# Side-chain swaps in a minibinder against excisionase

The target is excisionase from Bacillota, possibly a single domain of the protein.

Target sequence: MDNGVLAYRALLEKRKEKAPFWEKNVLTVEEAAEYTGIGRTKIRQIIMKGDCPFAVTNGVQVCVIRDKFIDYLDKQFRI

Starting minibinder: SPLEREAYLAFRQIRARFAVVMREYRRSGRLSEEIRREFRALLREARRMEARPGLDPGMRTLFRIMVRRFARLLSS

All structures and effects described here come from prediction rather than measurement, and real binding may differ.

## The edges of the interface

The first trial, Arg68Tyr in the binder's third helix, was predicted to bind worse. The arginine had formed a salt bridge and a backbone hydrogen bond with target Asp74 while resting against Phe77. Tyrosine cannot supply that charge, but the variant could not be placed reliably on the target, leaving the cause uncertain.

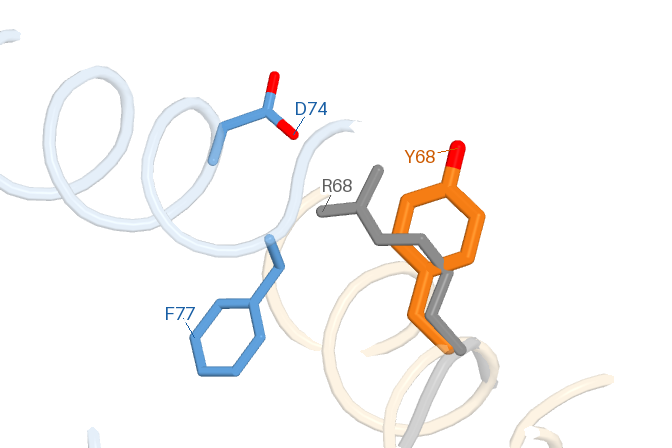
Arg68Tyr beside Asp74 and Phe77, with the old side chain in gray, the new one in orange and target residues in blue. In every panel, a dashed line is a polar contact in that particular model; the description keeps to bonds found in a majority of the models.

Glu4Ala and Pro57His together were expected to enhance affinity, and this variant became the working design. In the first helix, Glu4 had grazed target Trp22, and alanine grazed Glu23 as well. In the third, Pro57 had lacked a lasting contact, whereas histidine brushed target Asp71. Removing an acid near Glu23 may have eased repulsion, but neither swap was tested alone.

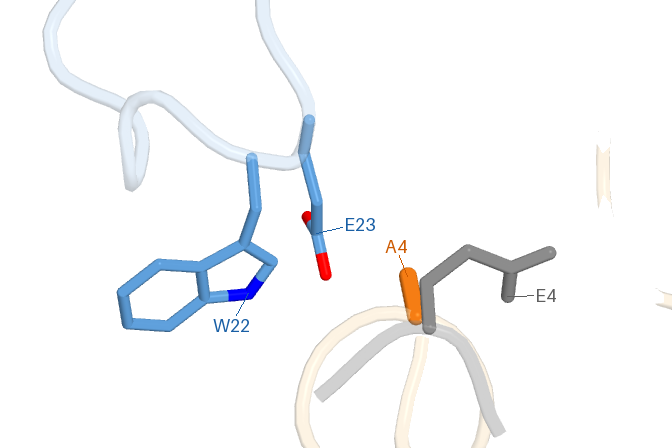
Glu4Ala near target Trp22 and Glu23.

## Around target Tyr35 and Arg66

With Gly58Arg in the third helix, the binder was predicted to bind worse. Glycine had only skimmed target Tyr35, Asp67 and Ile70. Arginine lay against Arg66, Asp67 and Ile70 and formed a salt bridge with Asp67, but it brought its positive charge close to Arg66. Binder Leu62 also lost its contact with Ile70. Repulsion and crowding probably outweighed the new ion pair.

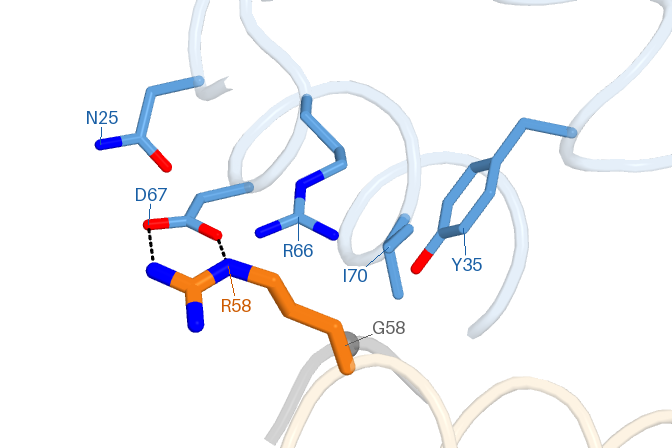
Gly58Arg among target Tyr35, Arg66, Asp67 and Ile70.

Phe11His, in the first helix, was expected to enhance affinity and joined the working design. Phenylalanine had pressed against target Thr36, while histidine only brushed Tyr35 and Thr36. Elsewhere, binder Arg15 gained a salt bridge with target Glu34, and binder Leu62 reached Thr36. The smaller, more polar ring may have let its neighbors settle more closely.

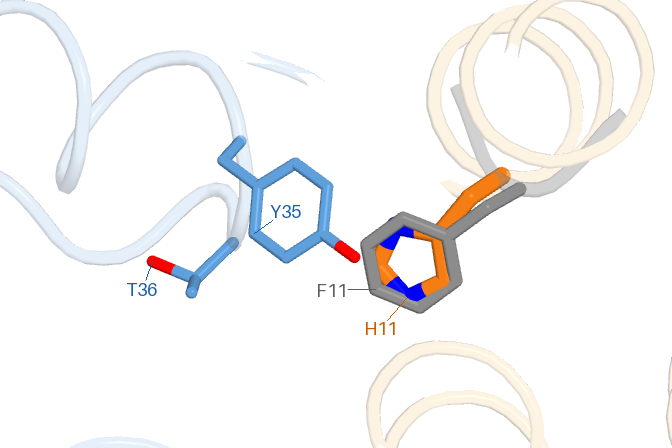
Phe11His next to target Tyr35 and Thr36.

The next trial combined Tyr8Trp with Leu62Tyr and was predicted to bind far worse. Binder Tyr8 had nestled against target Phe21, Trp22, Glu34 and Tyr35, hydrogen bonding to Glu34, while Leu62 had met Tyr35, Thr36 and Ile70. No dependable arrangement emerged for the variant. Both swaps added bulk at enclosed positions, so either could have spoiled the fit.

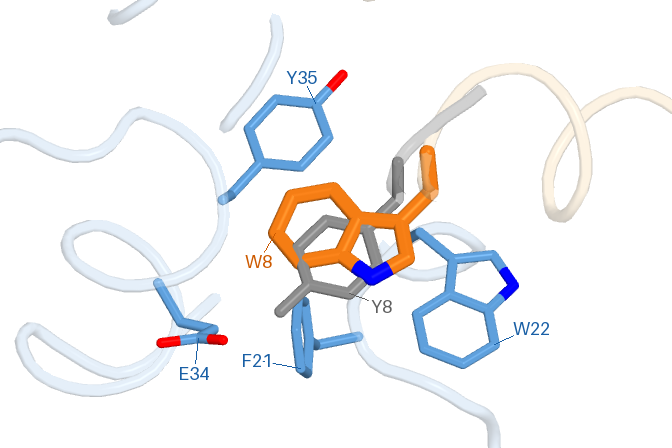
Tyr8Trp with target Phe21, Trp22, Glu34 and Tyr35.

## The loop bearing target Trp22

Arg5Ala left predicted affinity essentially unchanged and was not kept. Alanine sat against target Trp22 as arginine had, suggesting that this first-helix contact needed neither a long side chain nor a positive charge.

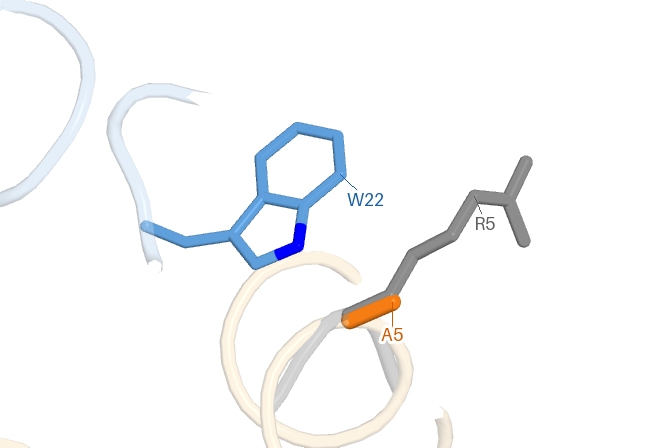
Arg5Ala beside target Trp22.

Pairing Arg5Thr with Tyr8Phe also made little predicted difference, so the working design stood. Threonine stayed against target Trp22 and added a hydrogen bond to it. Phenylalanine kept the neighbors of Tyr8 but, lacking a hydroxyl, gave up the hydrogen bond to target Glu34. Binder Arg15 lost its salt bridge to Glu34 too. The ring may matter more than the hydroxyl, although a gain from threonine could have hidden a loss.

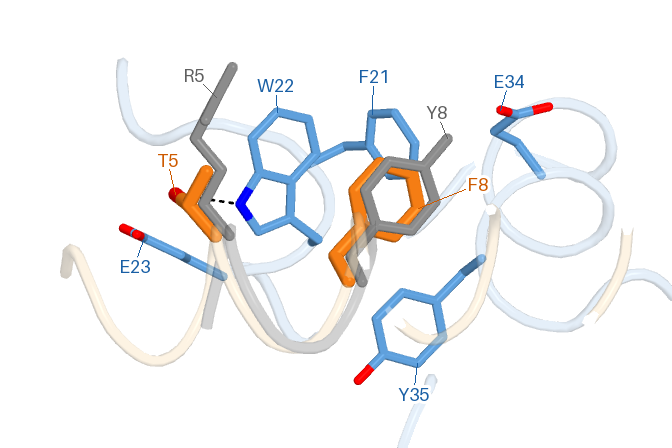
Tyr8Phe and Arg5Thr near target Phe21, Trp22, Glu23, Glu34 and Tyr35.

## The binder's third helix and its neighbors

Gly58Asp was predicted to bind better and was carried forward. Where glycine had offered only glancing contact, aspartate fitted against target Arg66, Asp67 and Ile70 and formed a salt bridge with Arg66. Arginine at this position had met the same residues with the opposite outcome. The contrast suggests that a short side chain complementing Arg66 suited the site, even with acidic Asp67 nearby.

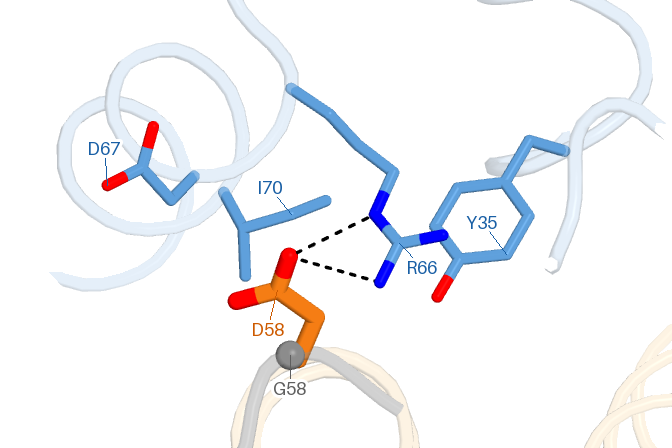
Gly58Asp among target Tyr35, Arg66, Asp67 and Ile70.

Arg15Ser with Leu62Asn was expected to reduce affinity sharply. Binder Arg15 had held target Glu34 through a salt bridge and a backbone hydrogen bond and had leaned on Gly37; serine merely grazed Gly37. Asn62 stayed against target Tyr35 and Ile70 and hydrogen bonded to the Tyr35 backbone, but lost Thr36. New contacts from binder Ala4, His11 and Arg68 did not compensate. Releasing Glu34 and putting a polar amide in a hydrophobic patch were both plausible costs, which this trial could not separate.

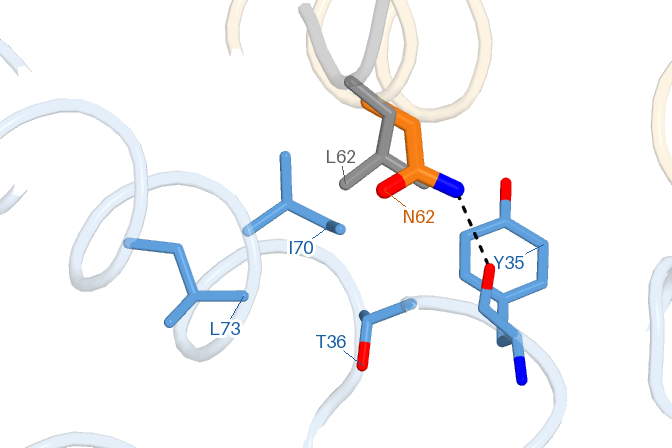
Leu62Asn with target Tyr35, Thr36, Ile70 and Leu73.

After Arg68Phe, predicted affinity stayed about level, and the swap was set aside. Arginine's salt bridge with target Asp74 and its hydrogen bond to the Phe77 backbone gave way to ring contact with Phe77, while binder Ala4 settled against target Trp22. Charge therefore seemed dispensable here. The contacts do not explain why tyrosine had fared worse in the starting design.

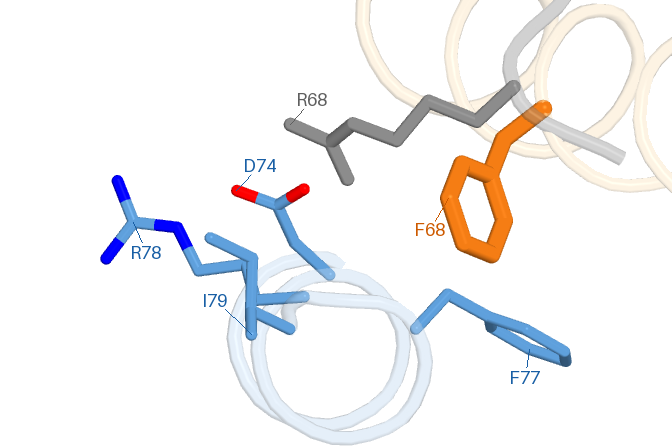
Arg68Phe near target Asp74, Phe77, Arg78 and Ile79.

Leu62Phe on its own was predicted to bind far worse. The ring kept leucine's contacts with target Thr36 and Ile70 but lost Tyr35. Binder Asp58 no longer lay snugly against target Arg66, and Arg15 traded its Glu34 salt bridge for a hydrogen bond to the Tyr35 backbone as Arg12 took up Glu34. Since phenylalanine is also hydrophobic, the likely problem was shape: this site seemed to fit leucine closely.

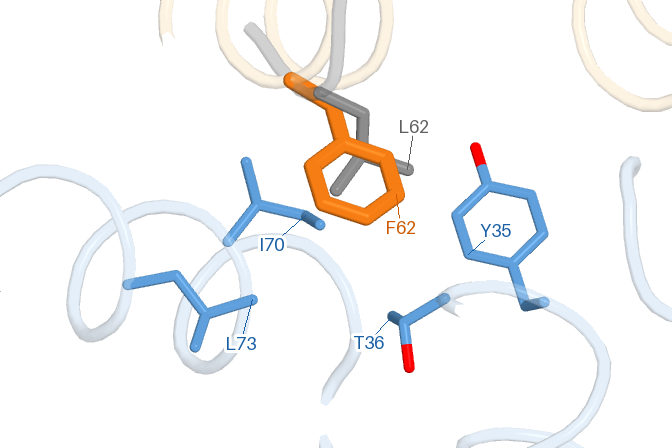
Leu62Phe with target Tyr35, Thr36, Ile70 and Leu73.

No clear change in affinity was expected from Met59Ser, and methionine stayed. Serine scarcely reached target Tyr35, which methionine had rested against, while binder Arg68 gained a hydrogen bond to the target's Asp74 backbone. Tyr35 appeared to depend less on this contact than on Leu62.

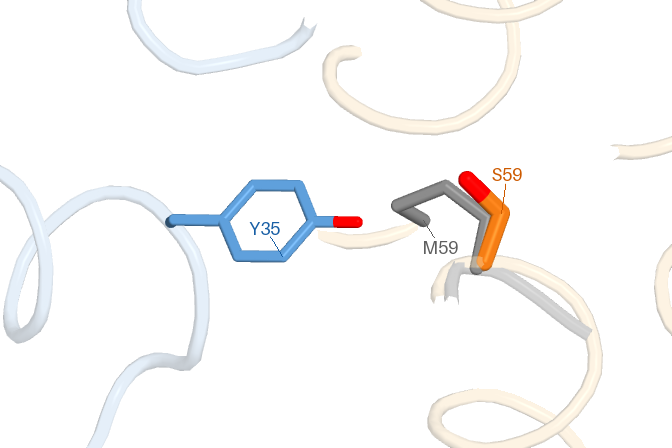
Met59Ser beside target Tyr35.

Thr61Val was likewise predicted to bind about as well and was not adopted. Valine, similar in shape to threonine, kept the contacts with target Ile70 and Asp74. Binder Asp58 gained contact with target Tyr35, while Ile65 drew away from Asp74. The threonine hydroxyl apparently contributed little.

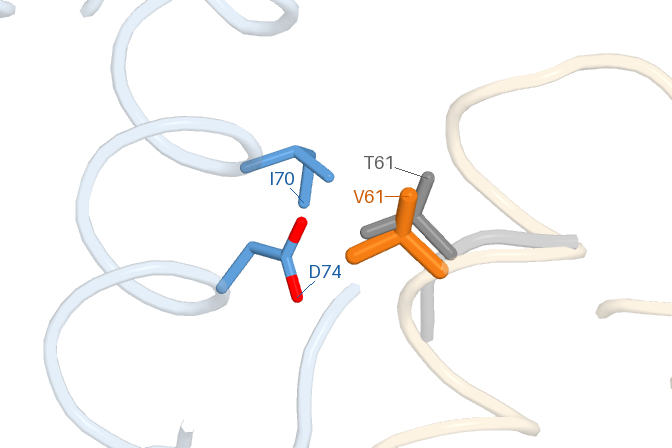
Thr61Val against target Ile70 and Asp74.

## Target Glu23, Glu34 and their surroundings

A large drop in affinity was expected when Arg5Ile and Arg12Tyr were made together in the first helix. Isoleucine preserved the contact with target Trp22. Arg12 had lightly touched target Glu34, whereas tyrosine found no consistent partner. Binder Arg15 lost its Glu34 salt bridge, though Ala4 and Arg68 gained contacts. The earlier tolerance at position 5 casts suspicion on Arg12Tyr, but it was never isolated, and these modest shifts do not explain so large a drop.

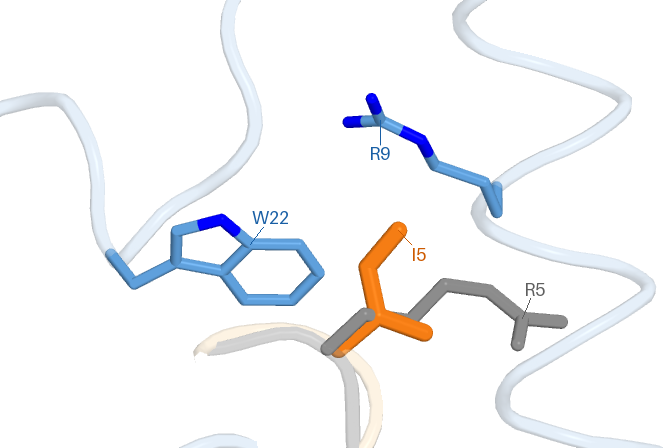
Arg5Ile near target Arg9 and Trp22, with the old binder superimposed on the new pose.

Tyr8Phe returned alongside Ile65Arg, with little predicted effect, and neither was kept. Phe8 again preserved the ring contacts without the hydrogen bond to target Glu34, whose salt bridge passed from binder Arg15 to Arg12. In the third helix, Ile65 had rested against target Leu73, Asp74 and Phe77. Arginine retained Leu73 and hydrogen bonded to the backbones of Leu73 and Ile79, perhaps replacing lost packing with polar contacts.

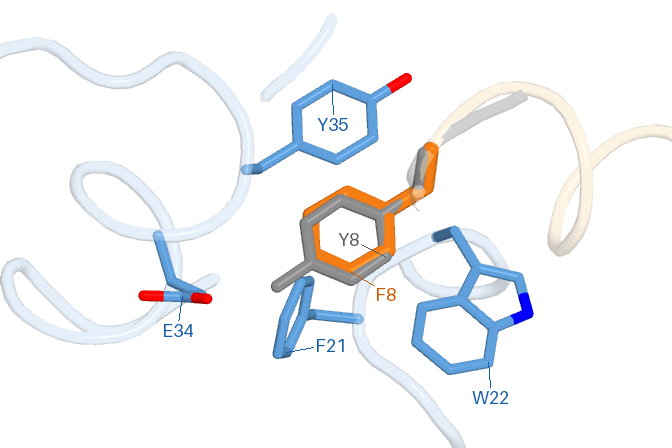
Tyr8Phe with target Phe21, Trp22, Glu34 and Tyr35.

Ser1Lys, at the binder's N-terminus, was expected to leave affinity much the same, so serine remained. Its backbone hydrogen bond to target Glu23 was replaced by a faint contact from lysine. No salt bridge appeared, possibly because the chain end was too mobile.

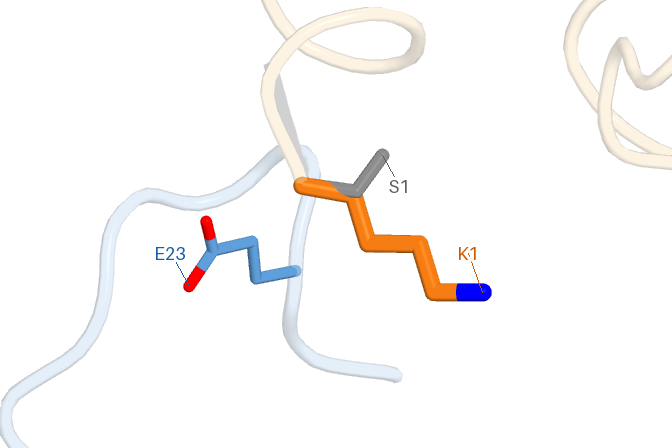
Ser1Lys near target Glu23.

## What the predictions favor against excisionase

The best design carried Glu4Ala, Phe11His, Pro57His and Gly58Asp, and was predicted to bind far better than the starting minibinder, with a confidently modelled interface.

Final sequence: SPLAREAYLAHRQIRARFAVVMREYRRSGRLSEEIRREFRALLREARRMEARPGLDHDMRTLFRIMVRRFARLLSS

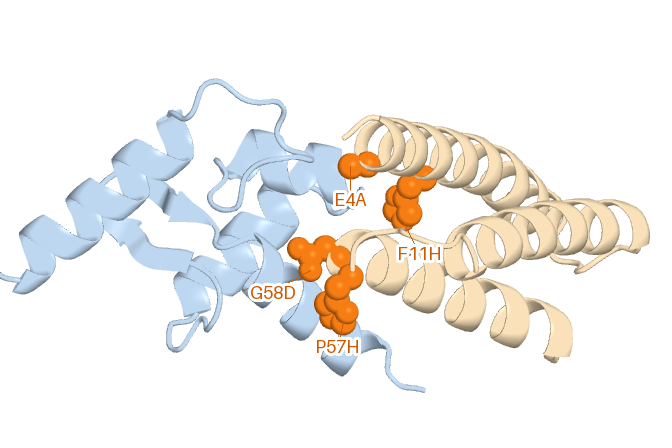
The final complex, with the target in pale blue, the binder in pale orange and side chains that differ from the start as orange spheres.

The predictions favor leucine at binder position 62, against target Tyr35, Thr36 and Ile70, and a tyrosine or phenylalanine ring at position 8, against Phe21, Trp22 and Tyr35. They favor aspartate at 58, joining binder Asp56 in pairing with target Arg66, and histidine over phenylalanine at 11. Ala4 and His57 are supported only as a pair.

Arginines at binder positions 12 and 15 seem worth keeping near target Glu34, although the Arg15 salt bridge itself could be lost without a predicted penalty. Binder Arg64 and Arg68 pair with target Asp74, and Ile65 covers Leu73 and Phe77. Positions 1, 5, 59, 61 and 65 appeared tolerant of the swaps tried, and 68 accepted phenylalanine.

The models argue against arginine at 58, an aromatic ring at 62 and, less clearly, tyrosine at 68. Tryptophan at 8, tyrosine at 12, serine at 15 and asparagine at 62 also call for caution, though each was tried only in combination.